The starting design was a nanobody set against a largely helical face of a reactive intermediate/imine deaminase from Pseudomonadota.

Target sequence: MKYKTVNKEKKNTPYSDAVEIGDFIQFSGMLGLGENGLVDGGVEAETHQIFKNLKDGLNYYDLDYSNVVKSLVMLKNMDDFPKFNEIYVSYFNEPLPVRSSFGVTDLAMGGCVEIEFLAHK

Starting nanobody: EVQLVESGGGLVQPGGSLTLSCAASGFTVSDENMAWYRQAPGKKRELVAGINFVGKEIYMDSVKGRFTISRDNAKNSVYLQMNSLRAEDTAVYYCAAYVDENNTIKLYWGQGTLVTVSS

Computed backbone of the complex, before any changes:
């Protein structure tokens, strides 16, 4: 197993950004964090930012969105699920990743959405 | 500087059609995620349609099959073709852009254009 910190210059966190296990890359859960913290604009903006952060993580391993095989989606408010889904699906071509989605009481940083991704080389 | 300027709103009869335009400056529309939102009186602003940087389109369920989002890269503009308009489509329509600035998504809005669907 190989543990990695994808962006060491801007992080001092109590977890690794990713772990490589054989052909799998497991990323830590991602929030819609930009340069100055959580982006403004609710679940829509946060979801776009999550996928931008995911692209950075995937590029580190020479992968792209088509290598994502599983998503675990946490939403602070399940009323956001329909619009989240529209944006989420727009980042993938078929076949889509397998997925679990559920509501939570709170997310770190006051986020509206957090997604954990698993990729395969 | 990022700017979005909507046009094309107006009064239209039920069943009619309207085309909204959004002229963008300060960024390239084909590089970013673009959207149309609307806000009816007393209601929250809601997503209507979007087109992402690879050209994939999304629509809220109530407008699917009636509205089409598109872009013209030569004019750096985004459009919303609205067909089969209904009274519930009456709202101020806003162009929105999710612009990547230094690896951070920033949301920009236009001033809005009013669409009234009425007999």
């Amino acid at each position: 197993m190989k543990y990695k910190t994808v962006n060491k210059e801007k992080k001092n966190t109590p977890y690794s950004d990713a772990v490589e296990i054989g052909d799998f890359i497991q990323f830590s859960g991602m929030l819609g964090l930009g340069e100055n913290g959580l982006v403004d604009g609710g679940v829509e903006a946060e979801t776009h930012q999550i996928f931008k952060n995911l692209k950075d993580g995937l590029n580190y391993y020479d992968l792209d969105y088509s290598n994502v095989v599983k998503s675990l989606v946490m939403l602070k408010n399940m009323d956001d699920f329909p619009k989240f889904n529209e944006i989420y699906v727009s980042y993938f071509n078929e076949p889509l990743p397998v997925r679990s989605s559920f509501g939570v009481t709170d997310l770190a940083m006051g986020g509206c959405v957090e997604i954990e991704f698993l990729a395969h080389k | 500087e990022v700017q979005l300027v909507e046009s094309g709103g107006g009064l239209v009869q039920p069943g009619g059609s309207l085309t909204l335009s959004c002229a963008a400056s300060g960024f390239t529309v084909s590089d970013e995620n673009m959207a149309w939102y609307r806000q009816a009186p007393g209601k929250k602003r809601e997503l209507v349609a979007g087109i992402n940087f690879v050209g994939k389109e999304i629509y809220m369920d109530s407008v699917k099959g009636r509205f089409t989002i598109s872009r013209d890269n030569a004019k750096n503009s985004v459009y919303l073709q609205m067909n089969s308009l209904r009274a519930e489509d009456t709202a101020v329509y806003y162009c929105a852009a999710y612009v990547d600035e230094n690896n951070t998504i920033k949301l920009y809005w236009g001033q809005g254009t009013l669409v009234t669907v009425s007999s």

All structures and binding changes here were computed, not measured. Numbering runs sequentially along each chain and follows no antibody scheme.

In CDR1, N33 hydrogen-bonded to target H48 and Y91. CDR2 lay along the target from E86 to N93, while CDR3 covered the helix from E44 to D56 and reached the loop at G34 and E35. Binder D100 formed a salt bridge with target K52, and framework K64 formed another with target E86.

## Trial 1: N52I

In silico, the N52I variant's affinity improved over the starting design. This CDR2 asparagine had hydrogen-bonded to the backbone of target S90, whereas isoleucine packed against that residue. Binder N103 also lost its hydrogen bond to target K52. Isoleucine probably suited the site because a compact nonpolar group is cheaper to bury than an amide. The variant became the parent, the design on which further swaps were made.

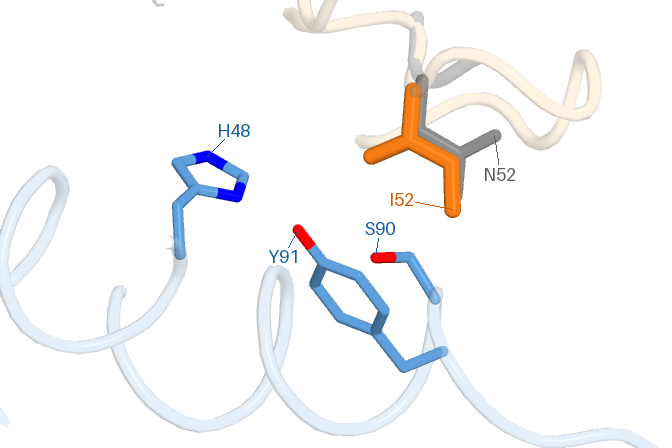
N52I beside target H48, S90 and Y91, with the old side chain gray, the new one orange and target residues blue. Here and below, any dashes link polar atoms that lie close in one sampled model; a bond that most other predictions lack is treated as absent in the text.

## Trial 2: Y98W

For Y98W, predicted affinity fell far below the parent's. The CDR3 tyrosine had rested against target E44, A45 and H48, and with tryptophan the nanobody could not be placed reliably. The larger ring system may not have fitted against that helix.

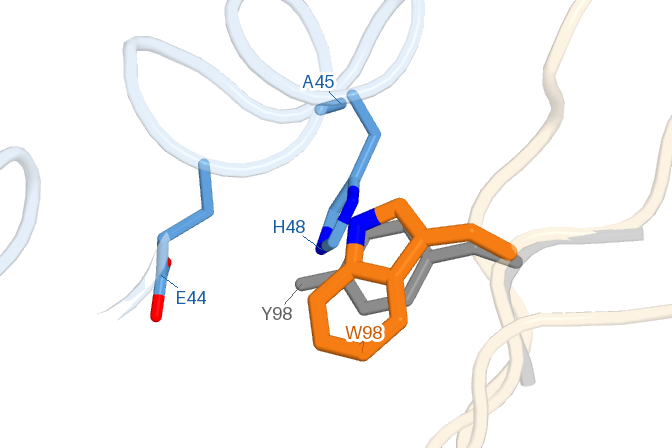
Y98W with target E44, A45 and H48.

## Trial 3: Y59E and Y98F

With Y59E and Y98F introduced, binding was predicted to stay about the same. Either residue at CDR2 position 59 only grazed target E86, and F98 kept the tyrosine's packing partners, suggesting that the hydroxyl mattered little here. The parent was retained.

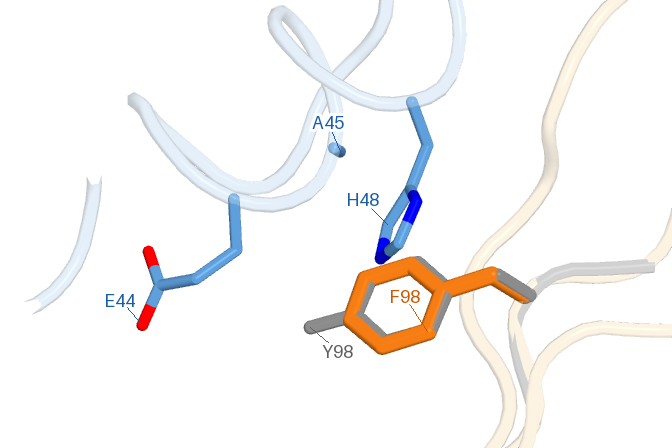
Y98F with target E44, A45 and H48.

## Trial 4: E57T and I105W

Introduced together, E57T and I105W greatly improved modelled binding. In CDR3, W105 kept the backbone hydrogen bond to target Q49 and the packing on H48 and K52, but traded packing on Q49 for Y91. In CDR2, T57 brushed target S90, where glutamate had made no lasting contact. Elsewhere, binder F53 gained contact with target K55, and binder N102 with target E35.

The broad indole bridging two helices is a plausible explanation, although neither swap was tested alone. Both were carried forward.

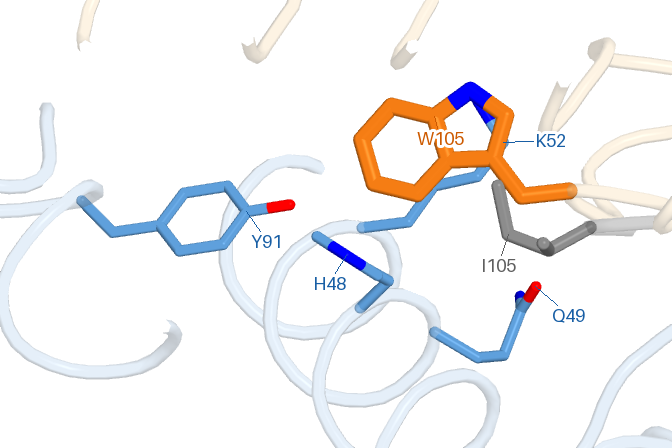
I105W with target H48, Q49, K52 and Y91.

## Trial 5: I52Y and T104K

The computed affinity of the I52Y and T104K variant declined sharply. Binder I52 had been tucked against target S90 and Y91, while T104 in CDR3 touched target G34 and hydrogen-bonded to the E35 backbone. No dependable pose emerged. Either longer side chain could have crowded its site.

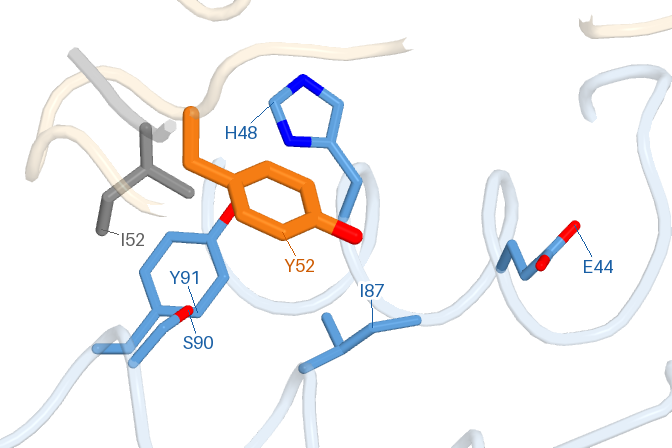
I52Y with target E44, H48, I87, S90 and Y91.

## Trial 6: Y98F and T104D

For Y98F with T104D, predicted affinity fell steeply, and the binding geometry became uncertain. The earlier tolerance of F98 casts suspicion on the aspartate, which would bring a negative charge near target E35. The parent had changed since then, however, so F98 could have contributed.

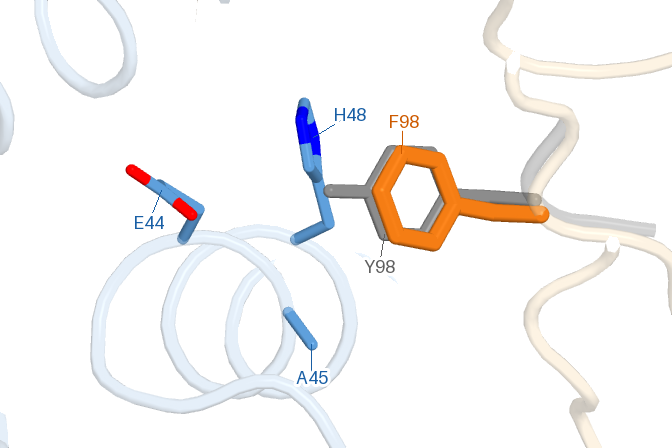
Y98F laid onto the parent's pose, with target E44, A45 and H48.

## Trial 7: N33D

With N33D in the binder, binding was expected to weaken greatly. The hydrogen bonds to target H48 and Y91 disappeared, and the nanobody adopted a different pose, with D33 meeting target K8 and Y60. Aspartate lacks the amide's hydrogen-bond donor and is costly to bury, which may have made the original site unfavorable.

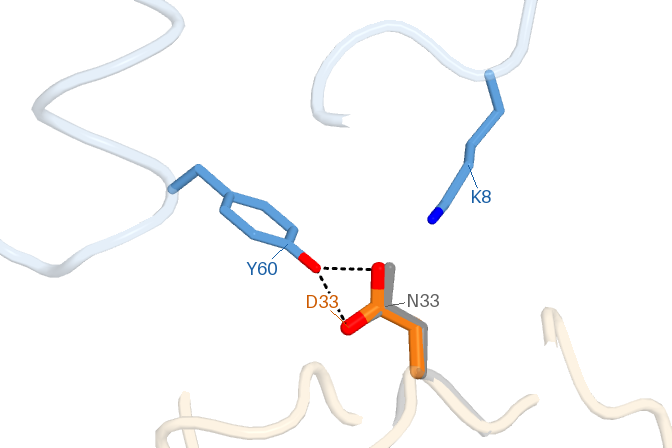
N33D with target K8 and Y60, the parent laid onto the new pose.

## Trial 8: N33S and N103G

Together, N33S and N103G severely impaired predicted binding and left no trustworthy pose. Serine may have been too short to reach target H48 and Y91. Glycine could in principle keep the backbone hydrogen bond from binder position 103 to target Q49, but may have loosened CDR3. The two effects could not be separated.

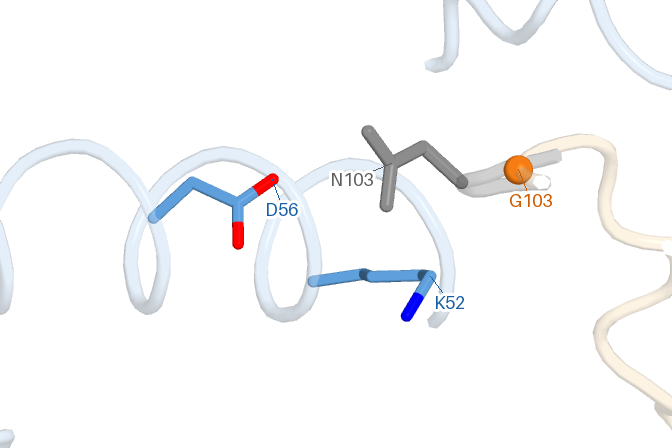
N103G laid onto the parent's pose, with target K52 and D56.

## Trial 9: I58Y

In silico, I58Y improved affinity over the parent. This CDR2 isoleucine had lain against target E86, I87 and S90. Tyrosine kept the first two contacts and reached target H48, both packing against it and hydrogen-bonding to it. The aromatic ring probably filled the space between the helices better. The swap was carried forward.

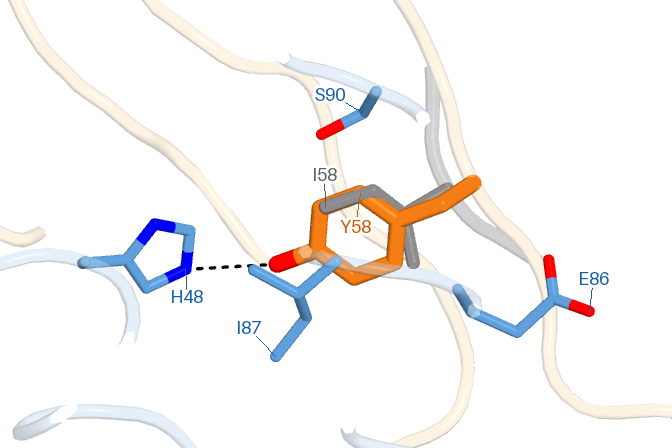
I58Y with target H48, E86, I87 and S90.

## Trial 10: F53D and Y98F

For F53D with Y98F, computed affinity dropped far below the parent's. In CDR2, F53 had leaned on target K55, but aspartate found no stable partner despite its complementary charge. F98 still met target A45 and H48, while binder I52 lost target S90 and binder W105 lost target Y91. Removal of the F53 ring seems the likelier cause, though it was not isolated.

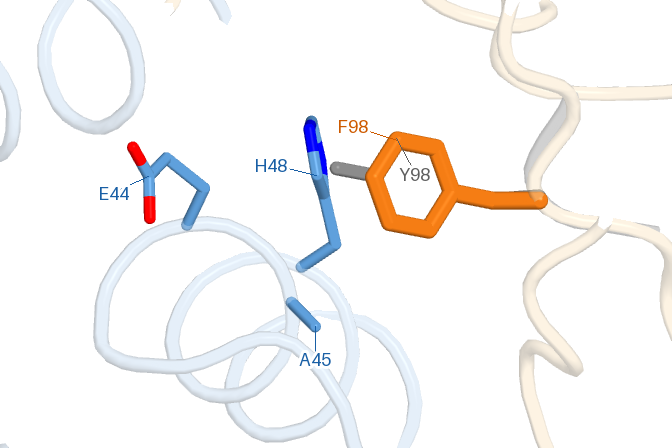
Y98F with target E44, A45 and H48.

## Trial 11: Y58Q

With Y58Q introduced, binding was predicted to become much weaker. The tyrosine had spanned target H48, E86 and I87, and without it the complex was poorly defined. Glutamine can form hydrogen bonds, but presumably could not replace a flat, rigid packing surface.

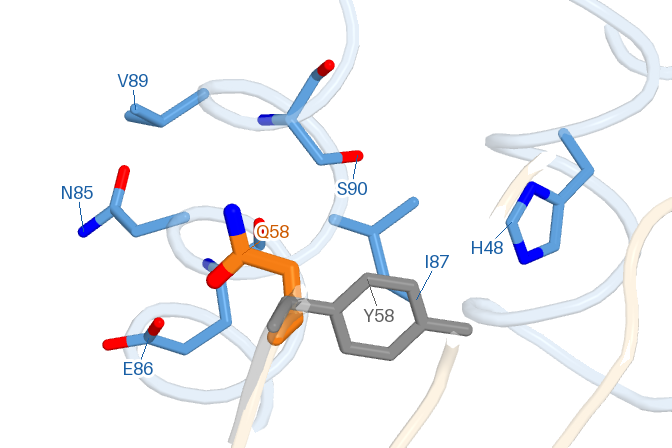
Y58Q laid onto the parent's pose, with target H48, N85, E86, I87, V89 and S90.

## Trial 12: Y58F

The Y58F swap had essentially no effect on modelled binding. Phenylalanine gave up the contacts with target H48 and sat against E86, I87 and S90. This suggested that the ring mattered more than the hydrogen bond. The parent kept its tyrosine.

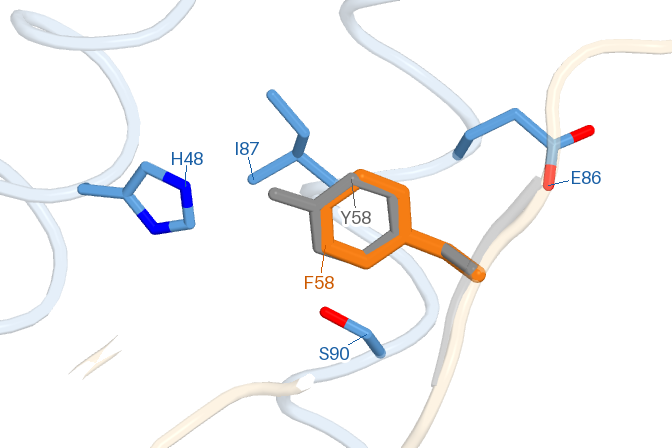
Y58F with target H48, E86, I87 and S90.

## Trial 13: I52V and Y98F

The computed affinity of the I52V and Y98F variant declined steeply. Yet V52 still touched target S90 and Y91, and F98 still touched target A45 and H48, so the contacts did not explain the loss. The smaller valine may have packed less snugly, but neither swap could be singled out.

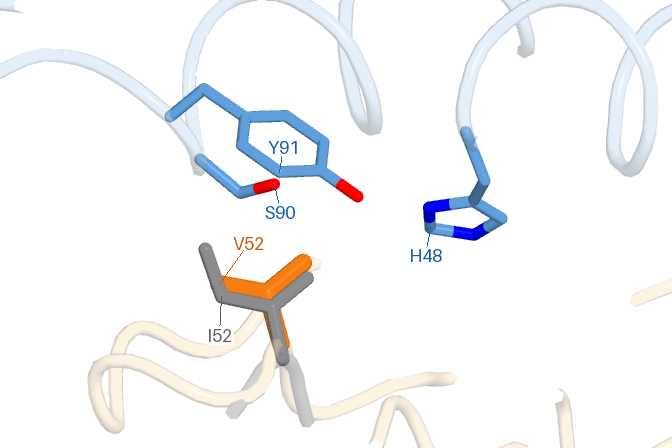
I52V with target H48, S90 and Y91.

## Trial 14: Y58M and N102G

For Y58M with N102G, predicted affinity fell sharply, and no reliable placement was found. The pair removed both the ring beside target H48 and the CDR3 side chain that hydrogen-bonded to target E35. Either loss, or the added flexibility, might have been responsible.

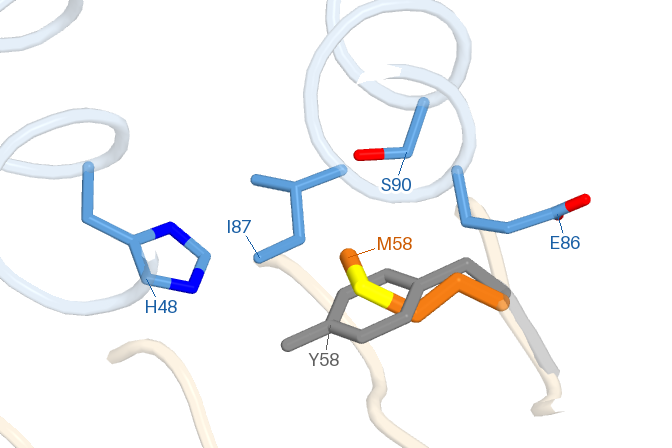
Y58M laid onto the parent's pose, with target H48, E86, I87 and S90.

## Trial 15: N103Y

With N103Y in place, binding was expected to weaken greatly. The asparagine had hydrogen-bonded to target D56 and, through its backbone, to target Q49. The variant had no well-defined pose, perhaps because a bulky ring could not fit this polar site.

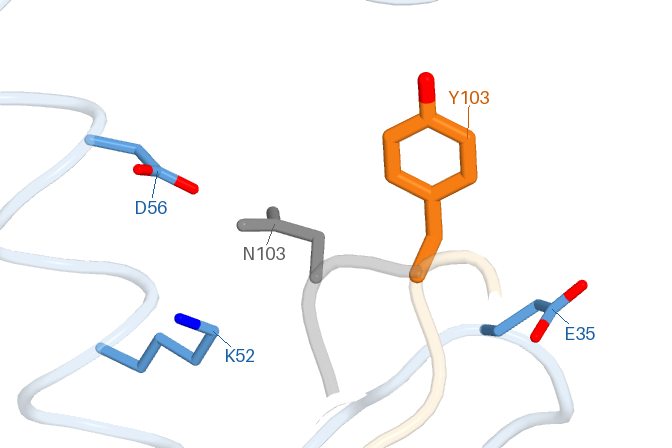
N103Y laid onto the parent's pose, with target E35, K52 and D56.

## Trial 16: E32D

The E32D swap left predicted binding about the same. Neither acid at this CDR1 position made persistent contact with the target, so shortening it probably changed little. It was not carried forward.

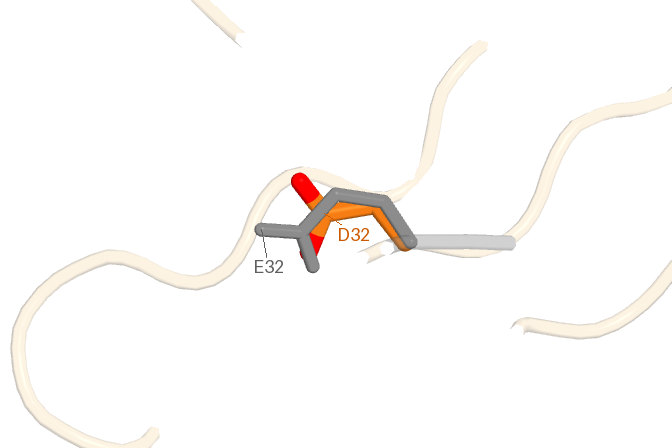
E32D, with no target residue near enough to draw.

## The best design and what the target wants

The top-ranked design came from trial 9 and carried N52I, E57T, I58Y and I105W. Its interface was confidently modelled, and its predicted binding was far better than the starting design's.

Final nanobody: EVQLVESGGGLVQPGGSLTLSCAASGFTVSDENMAWYRQAPGKKRELVAGIIFVGKTYYMDSVKGRFTISRDNAKNSVYLQMNSLRAEDTAVYYCAAYVDENNTWKLYWGQGTLVTVSS

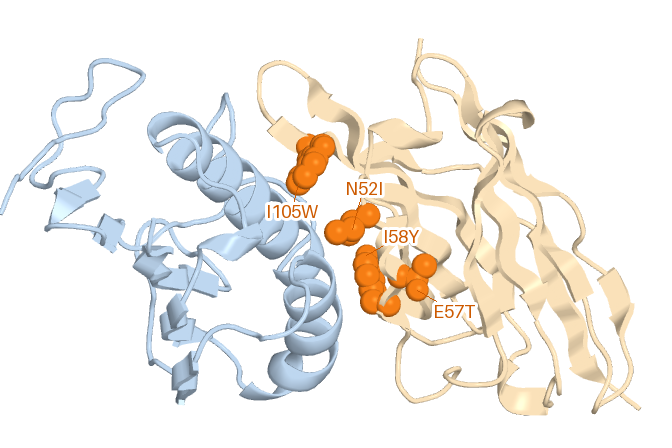
The whole final complex, with the target pale blue, the binder pale orange and side chains that differ from the start as orange spheres.

The predictions favored nonpolar packing around target H48, I87, S90 and Y91. On the binder, that meant isoleucine at 52, tyrosine or phenylalanine at 58, and tryptophan at 105, which was tested only alongside T57. They also favored keeping binder F53 against target K55 and binder Y98 against target A45 and H48. Around this packing, the preferred binder residues were small, neutral and polar: asparagine at 33 and 103 and, on the weaker evidence of paired swaps, N102 and T104.

The clearest things to avoid in the binder were aspartate at 33, glutamine at 58, tryptophan at 98 and tyrosine at 103. Paired swaps also cautioned against resizing I52 or placing a charge at 53 or 104.